# Side-chain changes in a minibinder against a DinB-like protein

The target is a DinB-like domain-containing protein from Hymenobacter: MQQVCRRLYELLELLNHELPTFSAAELSVPPAPGKWSRKEILGHLIDSAANNHRRFVLALTRPEPLLIIPYDQDDWVRCSGYQFSPPVDLLNLWTTYNRQLIRLIGQVPATAHTYRCEFENGYSVTLGWLIEDYAMHLEHHVQQILDRTPR

The starting design is a 73-residue minibinder: SEVALLRRLVRRAKAQVREHVEKNPERFAGLDRSRLFDADGRITEEAFNALLSAGYGEARILRALQDKLEAAE

A model of the two together, with the target as the first chain:
């Protein structure tokens, strides 16, 4: 888990350093119809933090298995109106929430890493896998936000 | 057997990925449908990244299932 916490912290620092270099149009204009803007991707990462915060706490406090309840990512972004939020507010919320999640992840005992989590189709993963998946997903979207190449 | 179960789960997850891409043509306009899976039937990096970028997190489940199947075979 120390590698995951270090990587998450590095990604928080990276996005905080780089996001202010984008113009308002670069942050708000979707690259194509049906795709999220950079602000909406950041909002999706806030949604991911909220949903995984709940999952991690339930895994630490309830008998196994945790039933992983999916959420509709498009509905969450659509309802939340991230396109109309100041980018600094989104960045600050995302950053501070993830600092708290890093503290939580760093306190997960080694014995809890094998805690069983189940998807709707019956496939089972561990809490350790879920934490690593959270970091991989966050890294993917940070790279997506920072990618300036044509689509 | 475990391998037979994993093969069934992979088959279902691949069908779900195809359906999601087909139902969202504007979102996936830059993704060639013939390149969702490679010759071994494994999700391609191009398709995986496009699905994740579009917020379809179920792609992660498919890849995890395929990794587990490969290790078991």
């Amino acid at each position: 888990m120390q590698q995951v916490c270090r990587r998450l912290y590095e990604l928080l620092e990276l996005l905080n350093h780089e996001l202010p270099t984008f113009s308002a149009a670069e942050l708000s204009v979707p690259p194509a119809p049906g795709k999220w803007s950079r602000k909406e991707i950041l909002g999706h990462l806030i949604d991911s933090a909220a949903n995984n915060h709940r999952r991690f706490v339930l895994a630490l406090t309830r008998p196994e298995p945790l039933l992983i309840i999916p959420y509709d990512q498009d509905d969450w972004v659509r309802c939340s109106g991230y396109q109309f939020s100041p980018p600094v507010d989104l960045l600050n919320l995302w950053t501070t929430y993830n600092r708290q999640l890093i503290r939580l992840i760093g306190q997960v005992p080694a014995t809890a890493h094998t805690y069983r989590c189940e998807f709707e189709n019956g496939y089972s993963v561990t809490l350790g896998w879920l934490i690593e998946d959270y970091a991989m997903h966050l890294e993917h979207h940070v790279q997506q936000i920072l990618d300036r190449t044509p689509r | 057997s475990e391998v037979a179960l994993l093969r069934r789960l992979v088959r279902r997850a691949k069908a779900q990925v195809r359906e999601h891409v087909e139902k969202n043509p504007e979102r996936f306009a830059g993704l060639d449908r013939s390149r969702l899976f490679d010759a071994d039937g494994r999700i391609t990096e191009e398709a995986f990244n496009a699905l994740l970028s579009a917020g379809y997190g179920e792609a992660r489940i498919l890849r995890a299932l395929q990794d587990k199947l490969e290790a078991a075979e």

The site on the target includes a helical stretch carrying Asp133, Met136, His137, His140, His141 and Gln144, an aromatic patch of Phe119, Tyr123 and Trp129, and a region where the Pro33–Gly34 loop lies near Gln73 and Asp74. The binder meets the first two with its second and third helices, and the last with its loops.

All structures here are computed, so read every effect on binding as a prediction rather than a measurement. Each trial is compared with the current lead, initially the starting design.

## Leu52His and Ala64Met

What happens with histidine at position 52 in the binder's second helix and methionine at 64 in its third? Predicted affinity falls sharply. Leu52 rests against the target's Met136 and His140, and Ala64 against its Tyr123 and Trp129, but the variant cannot be placed reliably. Lost hydrophobic packing at 52 or crowding at 64 could be responsible.

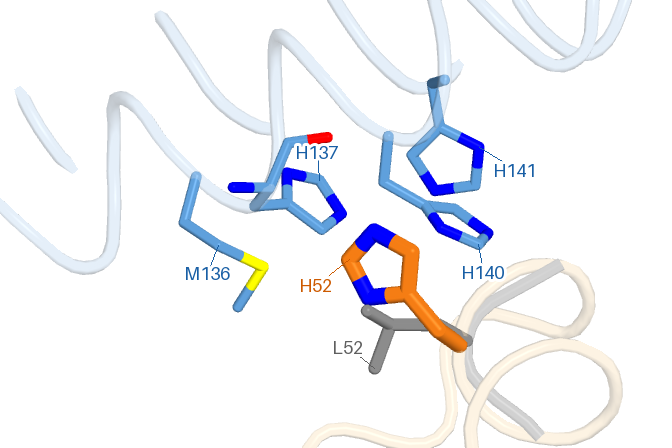
Leu52His on the earlier pose near target Met136, His140 and His141, with the old side chain gray, the new one orange and target residues blue. Dashes in these pictures mark polar contacts in a single prediction; the text goes by what most predictions agree on, which may be fewer bonds.

## Tyr56Phe and Arg60Lys

How do two conservative changes, Tyr56Phe in a loop and Arg60Lys in the third helix, fare together? They bring a large fall in predicted affinity. Tyr56 only grazes target Gln73, whereas Arg60 forms a salt bridge with target Asp133 and lies against Met136 and His137. The variant has no dependable binding position. Lysine keeps the charge, so arginine's broad tip or tyrosine's hydroxyl may matter.

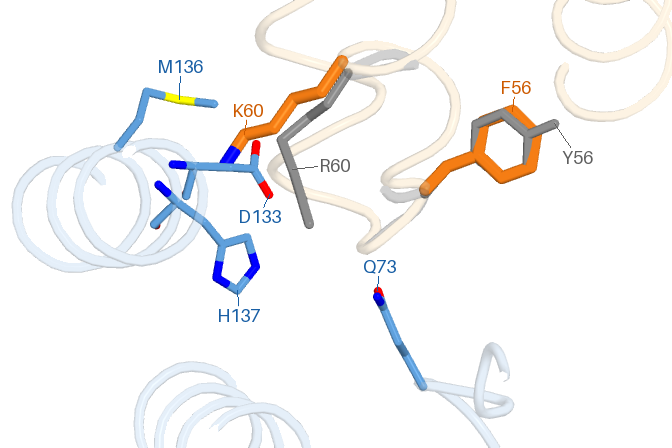
Arg60Lys and Tyr56Phe on the earlier pose, with target Gln73, Asp133, Met136 and His137.

## Gly57Gln and Ile61Lys

What do Gly57Gln and Ile61Lys do in the third helix? Predicted affinity drops steeply, and the binder's placement becomes uncertain. Gly57 brushes target Gln73, while Ile61 sits against target Phe119. Lysine may be a poorer partner for that hydrophobic ring, or glutamine may need room that glycine does not.

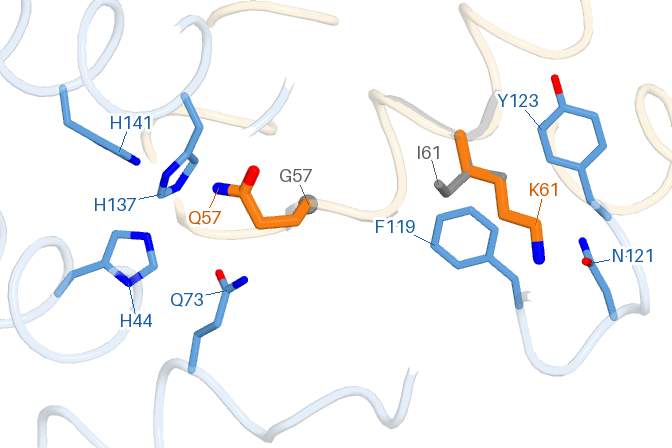
Ile61Lys and Gly57Gln on the earlier pose, with target residues including Gln73, Phe119 and Tyr123.

## Lys68Phe

Does an aromatic ring suit position 68, farther along the third helix? With Lys68Phe, predicted affinity falls a long way. Lys68 lies against target Tyr123, and although two rings could stack in principle, no convincing complex emerges. Lysine's flexibility or polar tip may be what fits here.

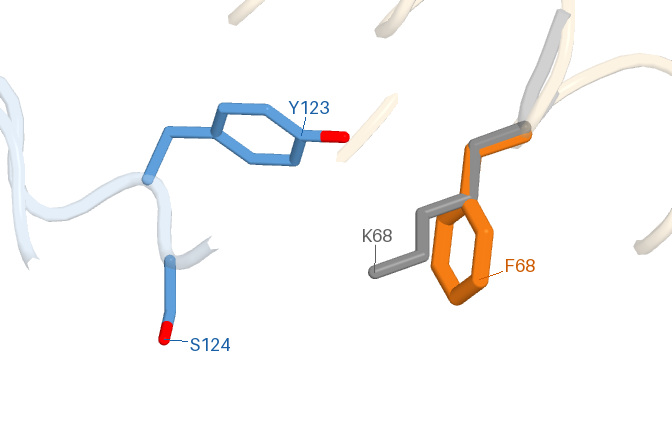
Lys68Phe on the earlier pose, beside target Tyr123 and Ser124.

## Tyr56Met and Ala64Glu

What comes of pairing Tyr56Met with Ala64Glu? The result is a steep fall in predicted affinity, with no trustworthy new contacts to inspect. The binder loses a ring near target Gln73 and gains a long side chain where alanine meets target Tyr123 and Trp129. This pair cannot separate the two effects.

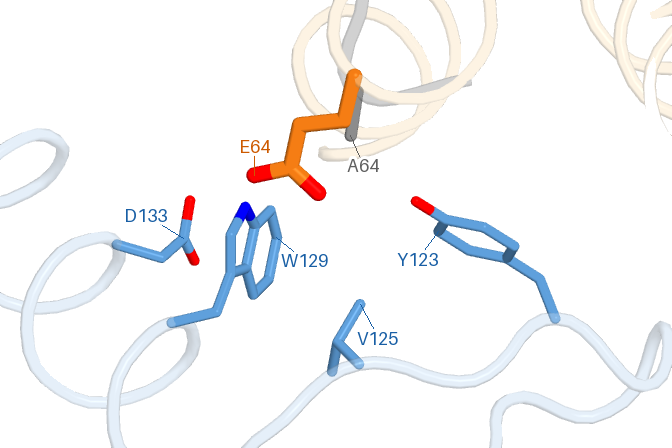
Ala64Glu on the earlier pose, with target Tyr123, Val125, Trp129 and Asp133.

## Ser53Thr and Arg60Ser

How does the binder respond to Ser53Thr in the second helix alongside Arg60Ser? Its predicted affinity falls heavily. Ser53 hydrogen-bonds to target His140, and through its backbone to His140 and Gln144, but the variant's contacts are unresolved. Threonine's extra methyl might disturb those bonds, while serine at 60 cannot replace the salt bridge to target Asp133.

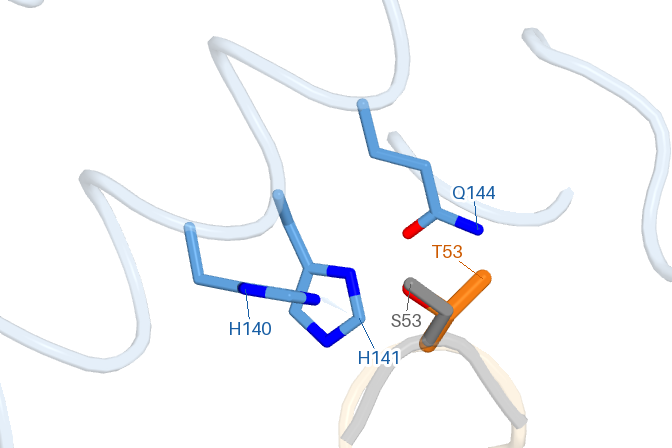
Ser53Thr on the earlier pose, with target His140, His141 and Gln144.

## Lys68Val

What about a small, branched side chain at 68? Lys68Val sends predicted affinity far down and leaves the binding geometry in doubt. Valine and phenylalanine differ greatly in size, yet neither substitutes for lysine against target Tyr123, which suggests a preference for a flexible chain with a polar end.

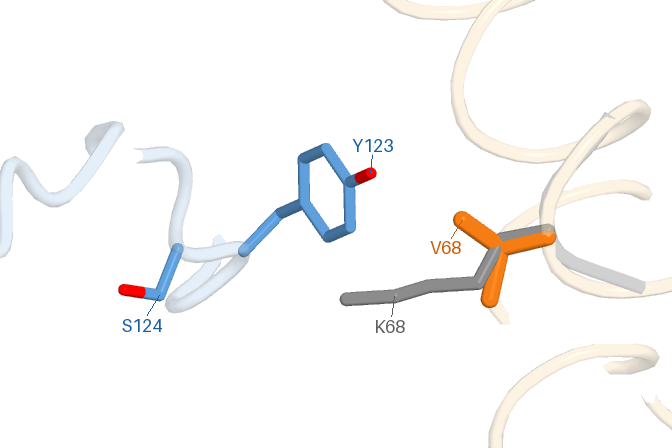
Lys68Val on the earlier pose, beside target Tyr123 and Ser124.

## Arg27His

Can histidine stand in for arginine at loop position 27? Predicted affinity falls sharply with Arg27His. Arg27 makes a salt bridge with target Asp74 and a hydrogen bond to the backbone of target Gly34, whereas the variant finds no reliable fit. Shorter and mostly uncharged, histidine probably cannot sustain the charge pairing.

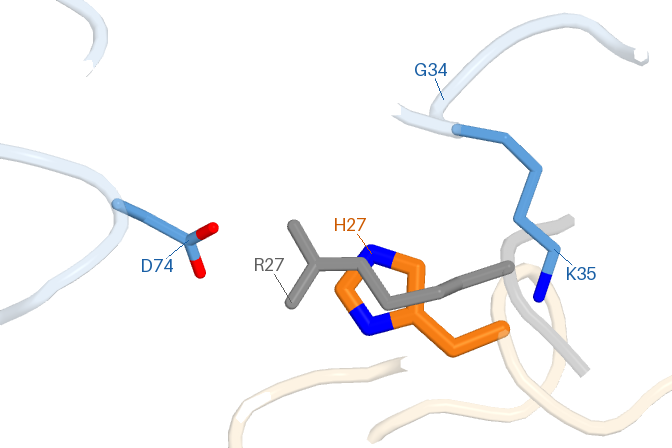
Arg27His with target Gly34, Lys35 and Asp74.

## Glu26Gln and Arg60Ser

What if Arg60Ser comes with the loop change Glu26Gln? There is a large drop in predicted affinity, and the complex is poorly defined. Glu26 only skims target Pro33, while Arg60 pairs with target Asp133. Every variant lacking Arg60 so far fares badly, which points to that residue, though each carries a second change.

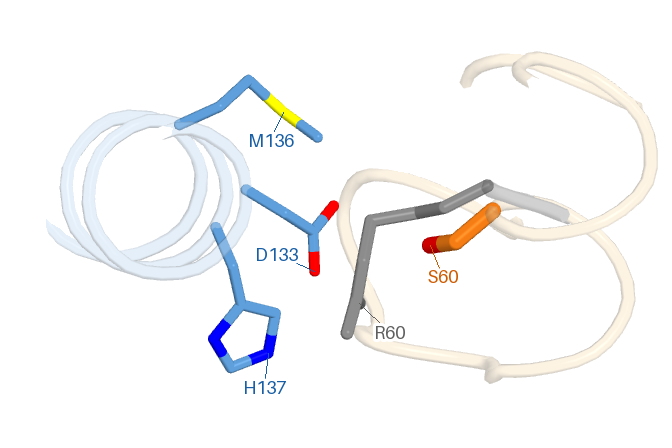
Arg60Ser on the earlier pose, with target Asp133, Met136 and His137.

## Ala64Glu

What does Ala64Glu do alone? Predicted affinity falls steeply, so this change is enough to account for the earlier loss alongside Tyr56Met. Alanine's packing against target Tyr123 and Trp129 gives way to an uncertain arrangement. Glutamate, like methionine, may be too long for this spot.

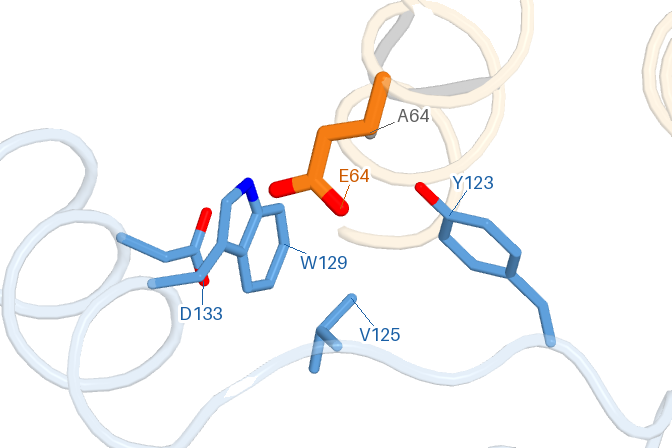
Ala64Glu on the earlier pose, near target Tyr123, Val125, Trp129 and Asp133.

## Ala64Asp

And what does the shorter acid do, in Ala64Asp? Predicted affinity rises sharply, and this variant becomes the current lead. Asp64 keeps alanine's packing against target Tyr123 and Trp129 and adds hydrogen bonds to both. Each of those aromatic residues carries a donor, a hydroxyl or a ring NH, and aspartate apparently holds its carboxylate at a suitable distance. Glutamate has the same charge but one more carbon, so reach is the likely difference.

The interface also spreads: binder Leu9 meets target Tyr123, binder Glu26 settles against target Pro33, and binder Gly55 makes a backbone hydrogen bond to target Gln73.

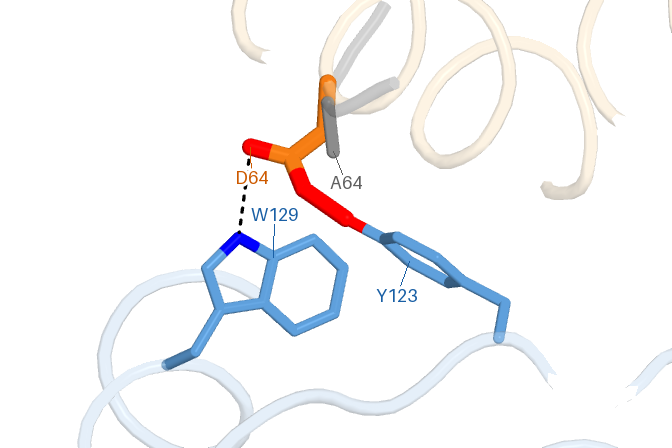
Ala64Asp with target Tyr123 and Trp129.

## Ser53Asp

With Asp64 in place, how does Ser53Asp fare in the second helix? Predicted affinity falls far below that of the current lead. The binder shifts, serine's hydrogen bonds to target His140 and Gln144 disappear, and Asp53 has no lasting partner. In this sequence, the loss may reflect the shifted binder more than a local misfit.

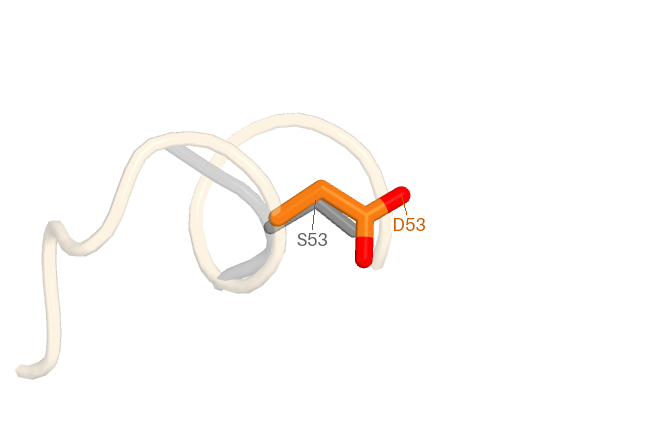
Ser53Asp, with the old binder overlaid on the new pose.

## Leu5Arg

What follows from Leu5Arg in the first helix? Predicted affinity rises, and Arg5 joins Asp64 in the current lead. Leu5 has no consistent contact with the target, and Arg5 only just reaches target Gly122, while binder Ile61 loses a contact with target Tyr123. These contacts do not explain the gain.

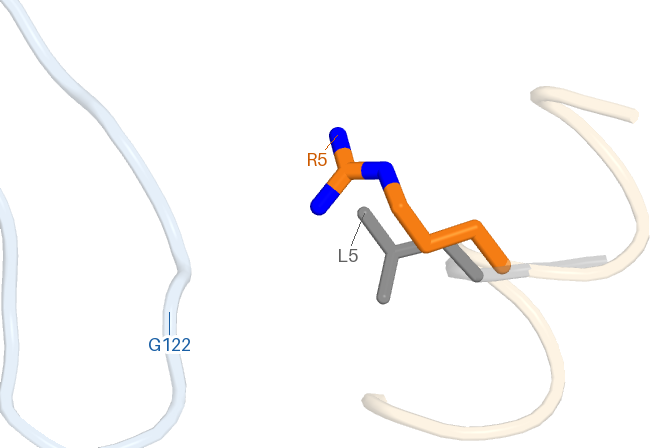
Leu5Arg with target Gly122.

## Asn49Arg and Glu70Ala

What is the effect of Asn49Arg in the second helix plus Glu70Ala in the third? Predicted affinity holds about level, and neither change is kept. Arginine leans on target His140 as asparagine does, and position 70 has no regular target partner either way. Both positions seem to have some latitude.

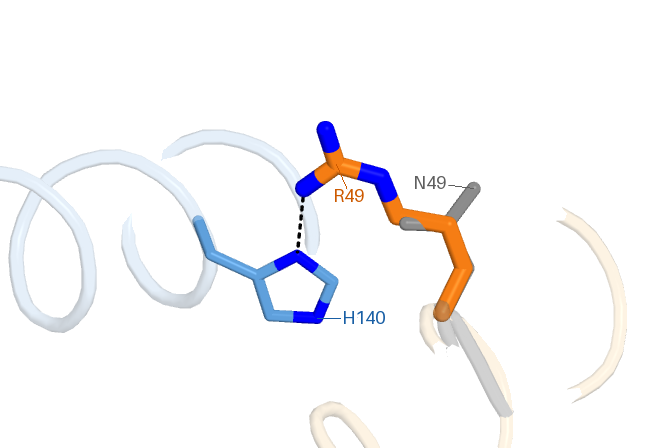
Asn49Arg with target His140.

## Glu26Arg

How does reversing a loop charge with Glu26Arg play out? Predicted affinity falls. Glu26 rests against target Pro33 in the current lead, but arginine hardly touches it. The weaker packing may explain the loss, as might a second positive charge beside binder Arg27.

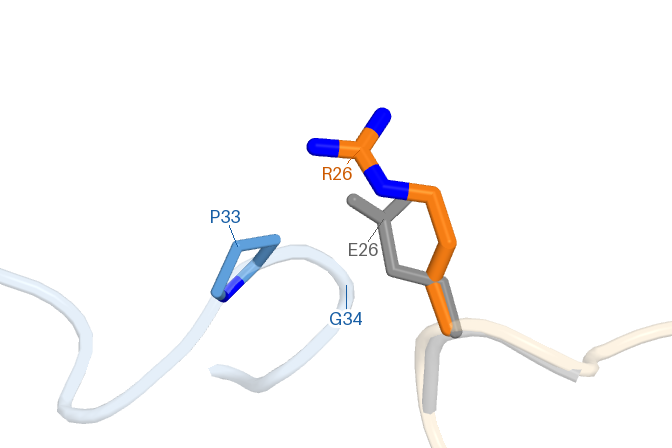
Glu26Arg with target Pro33 and Gly34.

## Glu26Thr

What about a small, neutral residue there? Glu26Thr leaves predicted affinity essentially unchanged, so the current lead keeps glutamate. Threonine preserves the packing against target Pro33, suggesting that this contact matters more than a negative charge.

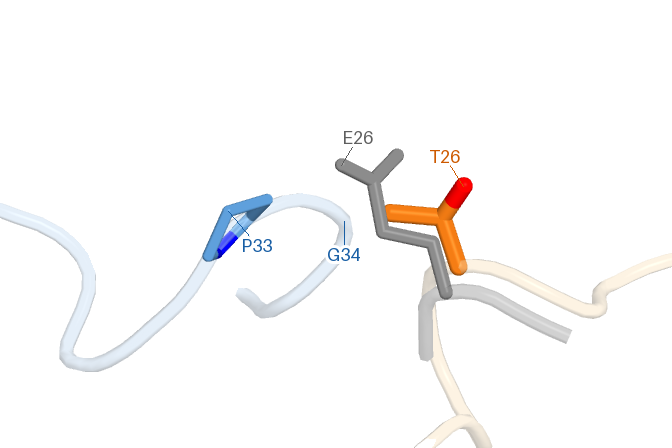
Glu26Thr with target Pro33 and Gly34.

## Tyr56Ile

How does the loop between the second and third helices take Tyr56Ile? Predicted affinity drops by a wide margin. Tyrosine makes only glancing contact with target Gln73, and isoleucine makes none that persists. So small a difference does not explain the loss; the ring may instead help shape the binder's loop.

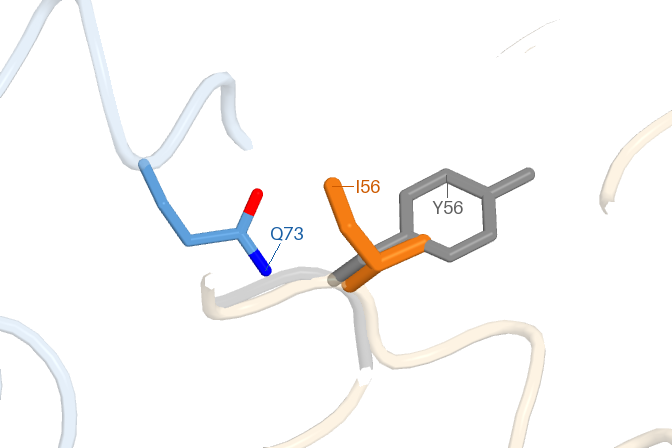
Tyr56Ile with target Gln73.

## Tyr56Thr

Does a polar replacement, Tyr56Thr, behave differently? Again, predicted affinity falls steeply. In place of tyrosine's light touch on target Gln73, there is no credible docking arrangement. Threonine and isoleucine both lack the ring and branch close to the backbone, and either feature could alter the loop.

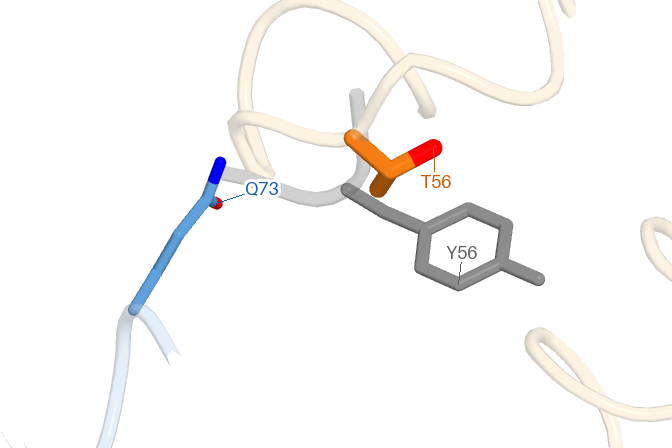
Tyr56Thr with target Gln73.

## Arg27Lys and Ser53Asp

What happens when Ser53Asp returns together with Arg27Lys? Predicted affinity rises, and both changes enter the current lead. Lys27 keeps the salt bridge to target Asp74 but gives up arginine's contacts with target Gly34, which binder Glu26 now lies against. Asp53 retains serine's hydrogen bonds to target His140 and Gln144, presses against Gln144 and adds a salt bridge to target Arg151. Meanwhile, binder Asn49 leaves target His140, and binder Leu52 loses its contacts with target Met136 and His141.

Ser53Asp alone caused a large fall, before Arg5 was present. Lys27, Arg5 or both may let the binder sit where aspartate can reach Arg151, but Arg27Lys is untested alone, so the gain belongs to the pair.

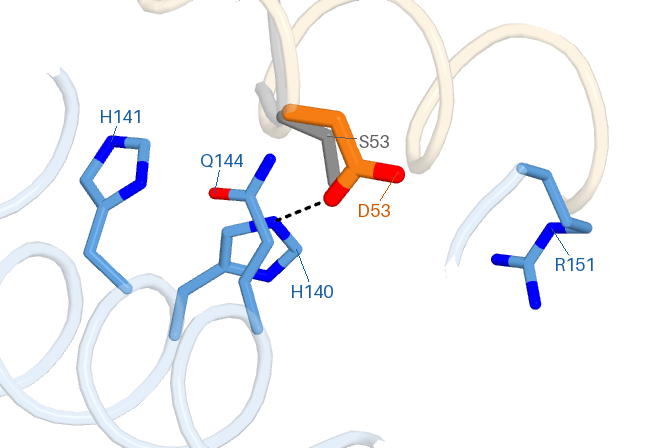
Ser53Asp with target His140, His141, Gln144 and Arg151.

## Leu5Arg, Arg27Lys, Ser53Asp and Ala64Asp together

The best design overall carries these four changes, with a confidently modeled interface and predicted affinity far above that of the start.

Its sequence is: SEVARLRRLVRRAKAQVREHVEKNPEKFAGLDRSRLFDADGRITEEAFNALLDAGYGEARILRDLQDKLEAAE

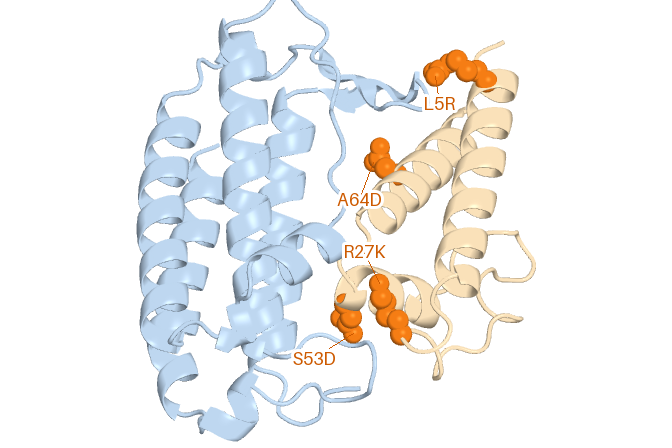
The whole final complex, with the target pale blue, the binder pale orange and side chains that differ from the start as orange spheres.

## What this target wants from a binder

At the target's aromatic patch, the predictions favor a short hydrogen-bond acceptor surrounded by packing. Binder Asp64 bonds to target Tyr123 and Trp129, while binder Leu9, Ile61, Leu65 and Lys68 gather around Tyr123. In the final model, Lys68 also hydrogen-bonds to that tyrosine, and Ile61 covers target Phe119.

Elsewhere they favor complementary charges: binder Arg60 opposite target Asp133, lysine or arginine at 27 opposite target Asp74, and aspartate at 53 opposite target Arg151, the last supported only alongside Arg5 and Lys27. Binder Leu52 supplies packing against target His140, and either glutamate or threonine at 26 serves against target Pro33.

Within the binder, the predictions argue against glutamate at 64, phenylalanine or valine at 68, histidine at 27 and arginine at 26. Replacing Leu52, Arg60 or Ile61 also looks risky, though that evidence comes only from paired changes. They also favor keeping Tyr56, however little of the target it touches.